Scientist: The starting design is a 66-residue minibinder against an AraC-type DNA-binding protein from Prevotella sp. tc2-28.

Target: MCICTHKLSINCNMFSLVPIHFTEHHDVGFYASQLCITPRYLSQIAREVSGRTVVDYINQMLLMETSYLLQQTSLPIADIAVRLHFSETASLTRFFTRMKGVNPREFRKGR

Starting binder: SSKIEKLIKFLEKNFPEFGRYLRRYVKKGGLRKSKRISKKISKLLKKEPNLSAGEYIDYMFKIFLD

Structure prediction before any mutation:
Amino acid sequence: MCICTHKLSINCNMFSLVPIHFTEHHDVGFYASQLCITPRYLSQIAREVSGRTVVDYINQMLLMETSYLLQQTSLPIADIAVRLHFSETASLTRFFTRMKGVNPREFRKGR
Amino acid sequence: SSKIEKLIKFLEKNFPEFGRYLRRYVKKGGLRKSKRISKKISKLLKKEPNLSAGEYIDYMFKIFLD
Repeated sequence: MCICTHKLSINCNMFSLVPIHFTEHHDVGFYASQLCITPRYLSQIAREVSGRTVVDYINQMLLMETSYLLQQTSLPIADIAVRLHFSETASLTRFFTRMKGVNPREFRKGR
Repeated sequence: SSKIEKLIKFLEKNFPEFGRYLRRYVKKGGLRKSKRISKKISKLLKKEPNLSAGEYIDYMFKIFLD
């Protein structure tokens, strides 16, 4: 059964879905399909309600989890990439470096 | 600290899945304790009982990704 398209309901449901699924689903299309709406409409609602895109929320969650794993575990960078469903270690490294301004090894070393 | 616990309880009430994630994150040592972080949490708790969901979440990311 599709969820009501009322903007408030959609926004609340998005905040429920992202923390559950962000390590496995990095794309807006997944979340839009779970809410039974188009990706364009979901992005419009997120911008209207919060001023942020859905992708921004997903990326912030991925950044939090990556930062945690780098600081609080000894997992190799490659294993973090697998755990967070990045296609390659290089993809995680590019993502993290873009978001934090330092590569994962430098961040782990002594931030 | 009691400020972090207040914040997590508020989030668990209003954004249950996000609050659960943050409780685990803090329990596992993901949030560094500092005077600066404590100040940011205090400011958030004082600022706006009526912050929009997006504003609150954005402020949370600034705290936890500092």

How does it sit?

Colleague: All structures and binding effects here are computed predictions, with no experimental measurements behind them. The binder mainly uses two helices. Helix 2 lays F18, Y21 and Y25 across the target's P19, F22, M61, M64 and Y68. Helix 4 sets I57, F61 and L65 against a patch that includes the target's F15, Y57, L63 and M64. Each variant is compared with the reference, the best design so far.

Scientist: What about R32I in helix 3, where the arginine only grazes target Q71 and R111?

Colleague: Predicted affinity is about the same, so the reference stays. Isoleucine makes no lasting contact, suggesting that this position contributes little.

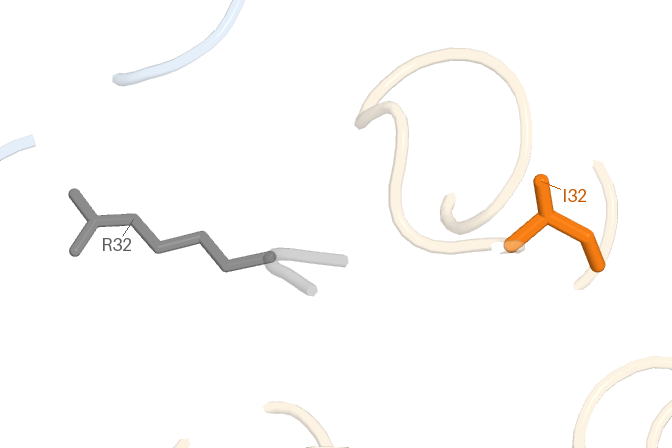
R32I, with the old binder overlaid on the new pose and no target residue near enough to draw; close-ups show old side chains gray, new ones orange and target residues blue. Here and below, any dashes link polar atoms that lie close in one sampled model; the text counts only contacts that most of the models share.

Scientist: Binder I57 rests against target F15 and Y57. What does I57F do?

Colleague: It ranks lower. Phenylalanine touches the same two residues, so the contacts don't explain the drop.

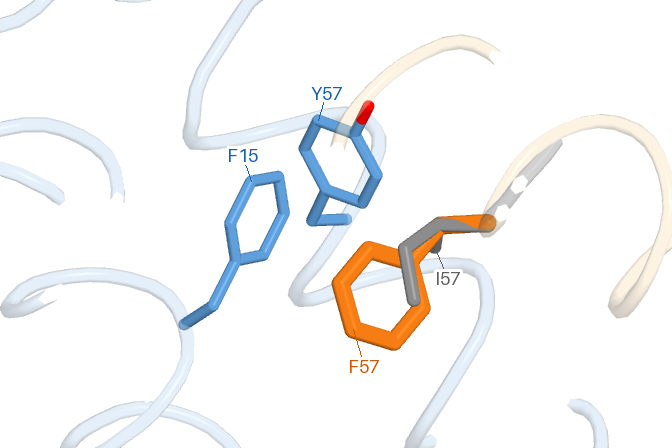
I57F beside target F15 and Y57.

Scientist: And Y25H, replacing the tyrosine that lies against target M64 and Y68?

Colleague: That is predicted to weaken binding greatly. No reliable pose emerges, though the smaller, more polar ring may cover those side chains poorly.

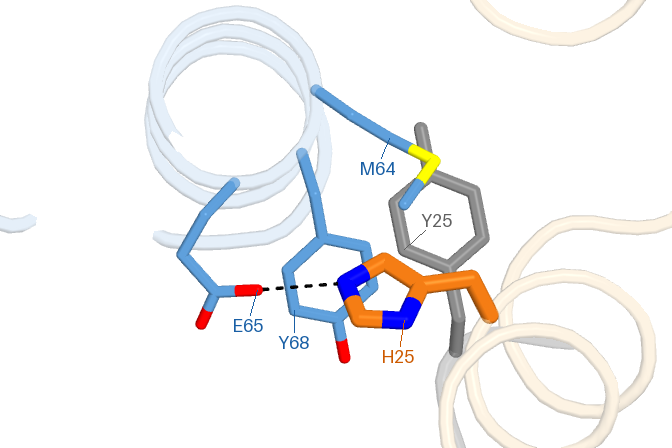
Y25H with target M64, E65 and Y68.

Scientist: F64Y adds a hydroxyl to a helix 4 ring that touches target M64. How does it fare?

Colleague: Predicted affinity is far lower, and the binder's placement is uncertain. Perhaps the hydroxyl is costly to bury.

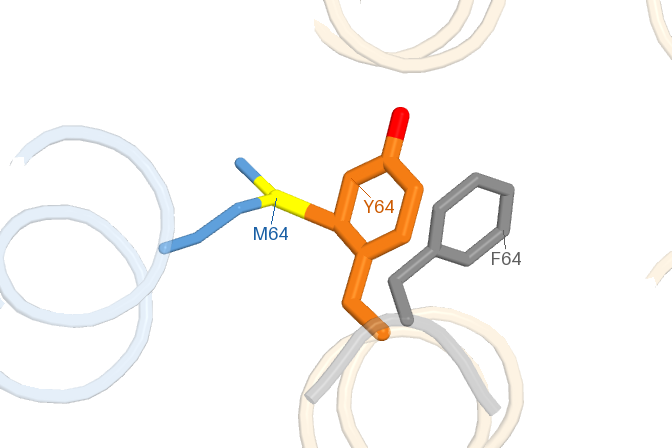
F64Y next to target M64.

Scientist: Also in helix 4, D58 forms a salt bridge with target R52. What happens with D58W?

Colleague: The change is predicted to strengthen binding, and this variant becomes the reference. Tryptophan lies against target R52, D56, Y57 and Q60, while the backbone of binder G54 gains a hydrogen bond to target Y57. The broad ring probably more than repays the lost charge pair.

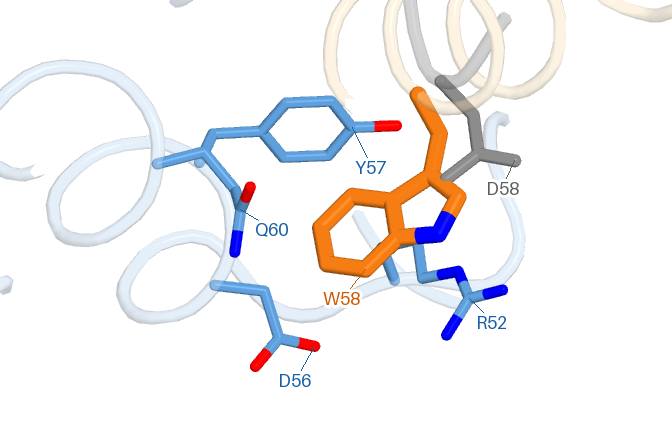
D58W among target R52, D56, Y57 and Q60.

Scientist: What if G54E gives that glycine, bonded to target Y57, a side chain?

Colleague: The variant ranks far lower, with no dependable pose. There may be too little room for a charged glutamate at this point on helix 4.

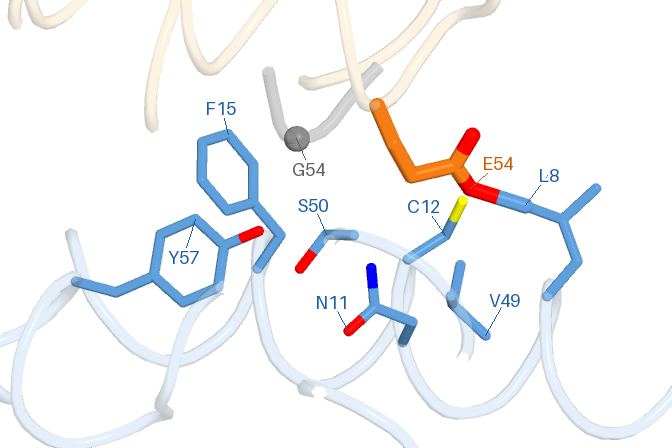
G54E with nearby target residues, including C12, F15 and Y57.

Scientist: Binder G29, in the loop after helix 2, has a backbone hydrogen bond to target Q72. How about G29S?

Colleague: Predicted affinity is higher, so S29 joins W58 in the reference. Serine only brushes target Y68 and Q72, and some contacts elsewhere disappear, including binder G54's hydrogen bond. The contacts leave this gain unexplained.

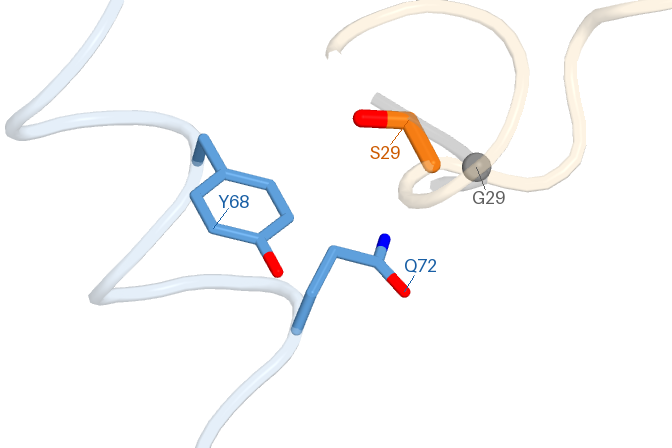
G29S near target Y68 and Q72.

Scientist: Back at the tyrosine on target M64 and Y68, what does Y25V do?

Colleague: It is predicted to impair binding severely. The complex cannot be modelled with confidence; valine is hydrophobic, but may be too short to span those residues.

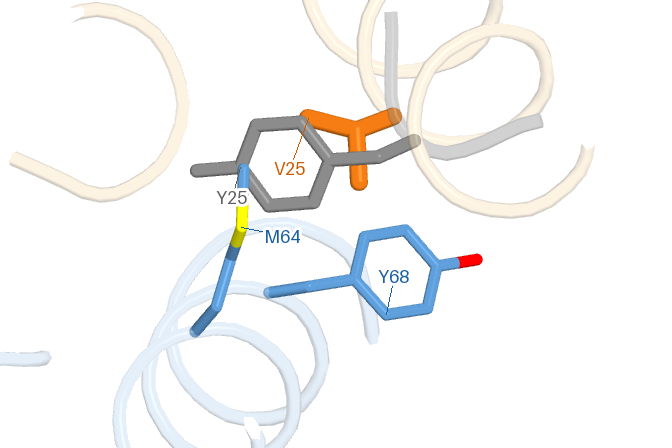
Y25V overlaid on the earlier design's pose, with target M64 and Y68.

Scientist: Binder Y21 contacts target F22, M61, M64 and E65, and hydrogen-bonds to that glutamate's side chain and backbone. And Y21M?

Colleague: It ranks much lower. Methionine keeps the three hydrophobic partners but loses target E65, which pairs with binder R24 instead. Tyrosine's ring, its hydroxyl or both seem to matter.

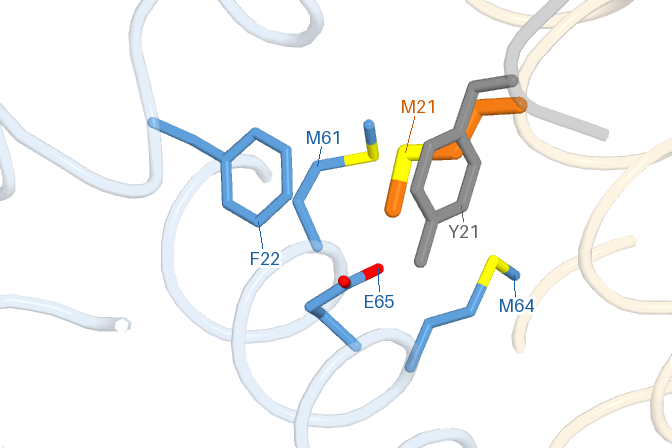
Y21M with target F22, M61, M64 and E65.

Scientist: Y25N puts an amide in place of the ring on target M64 and Y68. What follows?

Colleague: Predicted affinity is far lower, and there is no trustworthy pose. Together with histidine and valine, this suggests that the site needs a large aromatic surface.

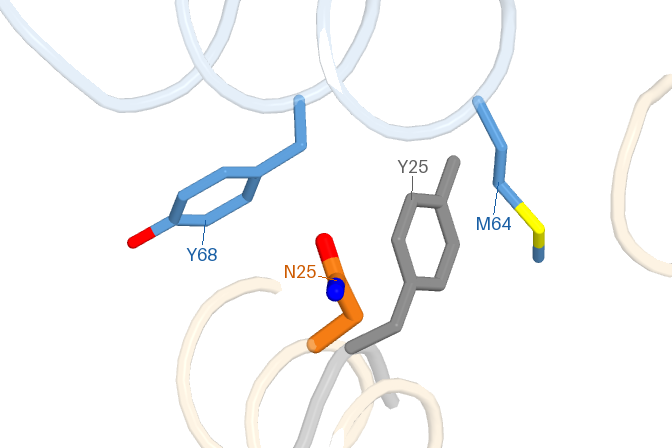
Y25N overlaid on the earlier design's pose, with target M64 and Y68.

Scientist: Binder W58 now touches target R52, D56 and Y57. What does W58D do with S29 present?

Colleague: The reversal is predicted to weaken binding. Aspartate restores the salt bridge to target R52 but gives up the other two partners, which supports the value of broad packing.

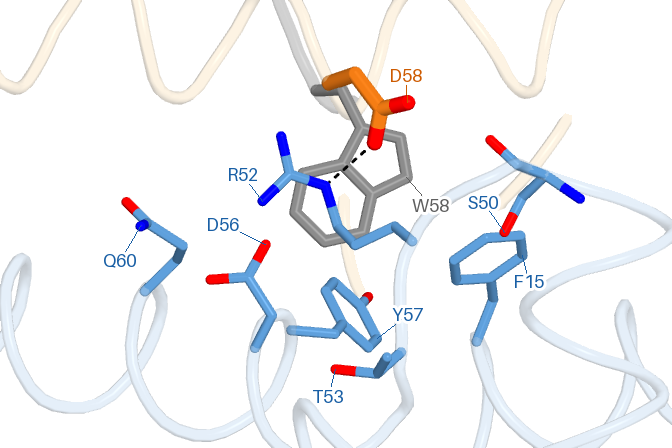
W58D with surrounding target residues, including R52, D56 and Y57.

Scientist: Binder F61 sits among target Y57, Q60, M61 and M64. How does F61L compare?

Colleague: That variant ranks far lower. Leucine retains target Y57 and M64 but misses Q60 and M61, so it probably underfills the site.

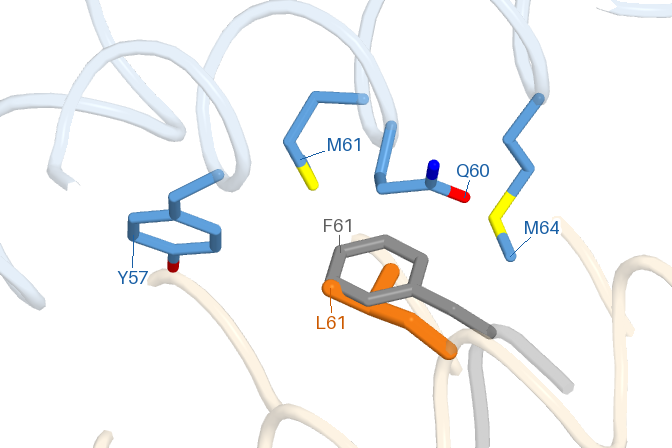
F61L with target Y57, Q60, M61 and M64.

Scientist: K28D reverses a charge at the end of helix 2, where lysine leans on target Y68. What is the effect?

Colleague: It is predicted to improve binding and is carried into the reference. Aspartate contacts target Y68 and Q72, with a hydrogen bond to the first and a backbone hydrogen bond to the second. Binder R24 also gains a salt bridge to target E65 and settles against Y68. This whole polar network may account for the gain.

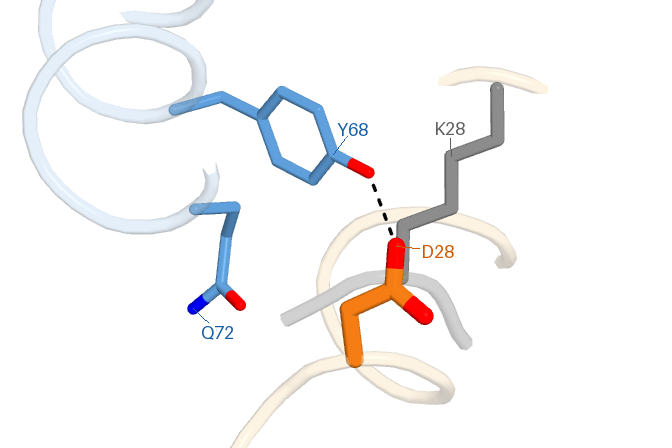
K28D beside target Y68 and Q72.

Scientist: Binder L65 meets target L63 and M64, with a backbone hydrogen bond to K100. What about L65K?

Colleague: Predicted affinity is much lower. The backbone bond survives, but both hydrophobic contacts go, probably because a charged side chain suits that patch poorly.

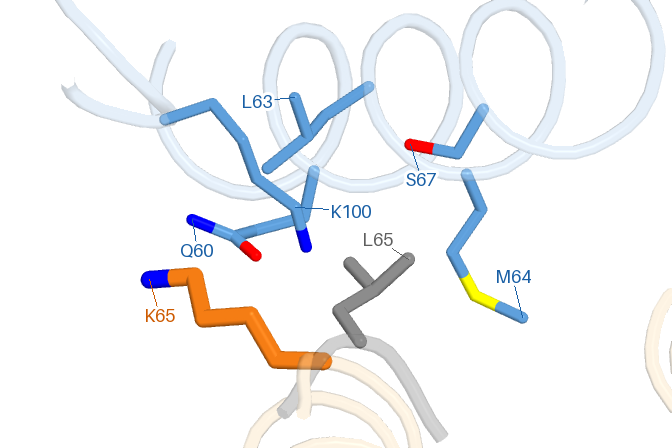
L65K with target Q60, L63, M64, S67 and K100.

Scientist: In this reference, binder W58 reaches target F15 as well as R52, D56 and Y57. And W58M?

Colleague: It is predicted to weaken binding sharply, leaving no convincing pose. Hydrophobicity alone seems insufficient, as a flexible methionine lacks tryptophan's flat face.

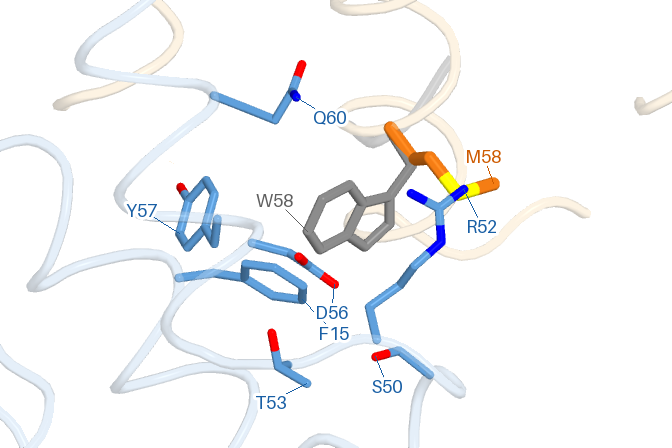
W58M overlaid on the earlier design's pose, with target residues including F15, R52, D56 and Y57.

Scientist: Binder F18 nestles against target P19 and M61. How does F18Y rank?

Colleague: Far lower. Tyrosine keeps both partners, touches target F15 and hydrogen-bonds to its backbone. Other contacts appear too, but binder F15 loses target C12, binder Y21 loses target F22, and binder W58 loses target F15. The added bulk may disturb neighbouring packing.

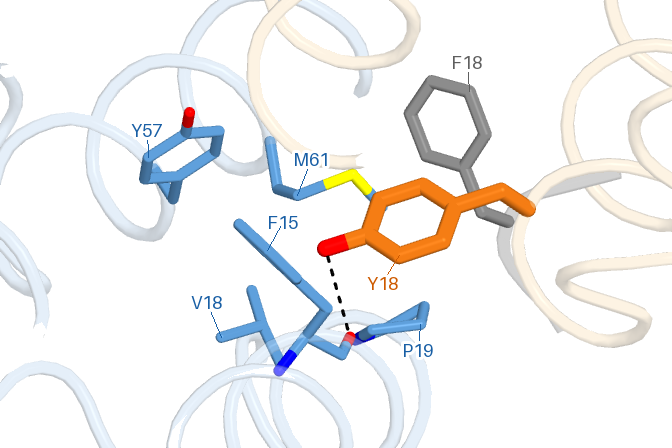
F18Y with target F15, V18, P19, Y57 and M61.

Scientist: With binder D28 now present, what if W58D removes the ring from target F15, R52, D56 and Y57?

Colleague: Here it is predicted to impair binding greatly. Aspartate holds only target R52, and the salt bridge again seems a poor substitute for the ring's coverage.

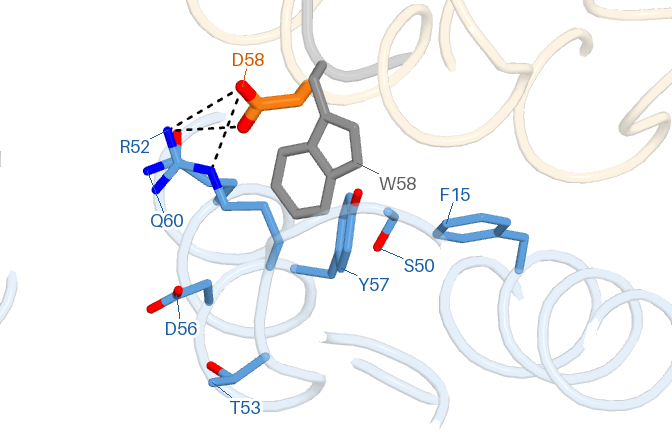
W58D with target residues including F15, R52, D56 and Y57.

Scientist: And F18W, enlarging the ring that rests on target P19 and M61?

Colleague: Predicted affinity is far lower. Tryptophan adds target F15 and V18, plus a hydrogen bond to the former's backbone. However, binder W58 loses target F15 and binder F61 loses target Y57. As with tyrosine, a larger residue seems to gain contacts at its neighbours' expense.

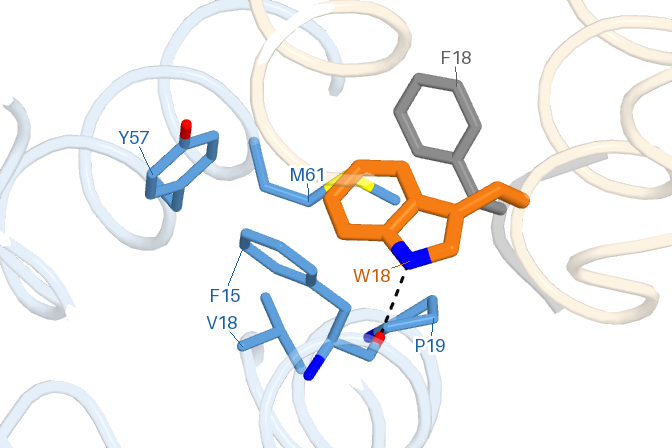
F18W with target F15, V18, P19, Y57 and M61.

Scientist: Which design is best overall?

Colleague: The one carrying K28D, G29S and D58W. It ranks far higher than the start, and its interface is predicted with confidence.

Final binder: SSKIEKLIKFLEKNFPEFGRYLRRYVKDSGLRKSKRISKKISKLLKKEPNLSAGEYIWYMFKIFLD

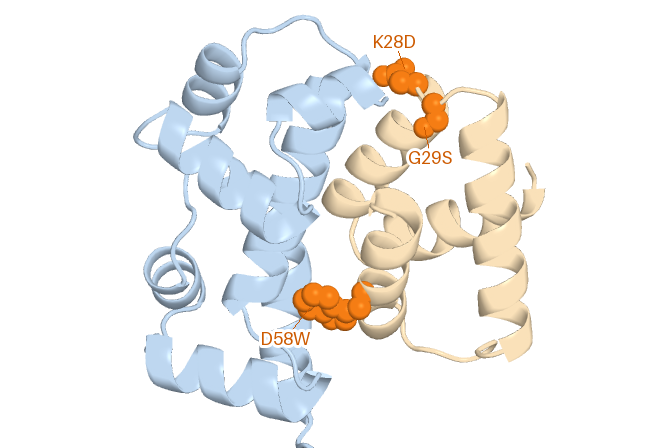
The final complex, with the target pale blue, the binder pale orange and the side chains from K28D, G29S and D58W as orange spheres.

Scientist: So what does this target want from a binder?

Colleague: The predictions favor closely fitted aromatic side chains around target M61 and M64: phenylalanine at binder positions 18 and 61, and tyrosine at 21 and 25. On helix 4, they also favor isoleucine at 57, leucine at 65, and tryptophan at 58 to spread across target F15, R52, D56 and Y57. Near target E65, Y68 and Q72, they favor polar partners, namely binder D28 supported by R24. Serine is preferred at binder position 29, for unclear reasons.

In the binder, the predictions argue against smaller or nonaromatic replacements at 21, 25, 58 and 61, larger residues at 18 and 57, a hydroxyl on F64, glutamate at 54 and lysine at 65. An extra hydrogen bond or salt bridge seems to help only when the surrounding packing is preserved.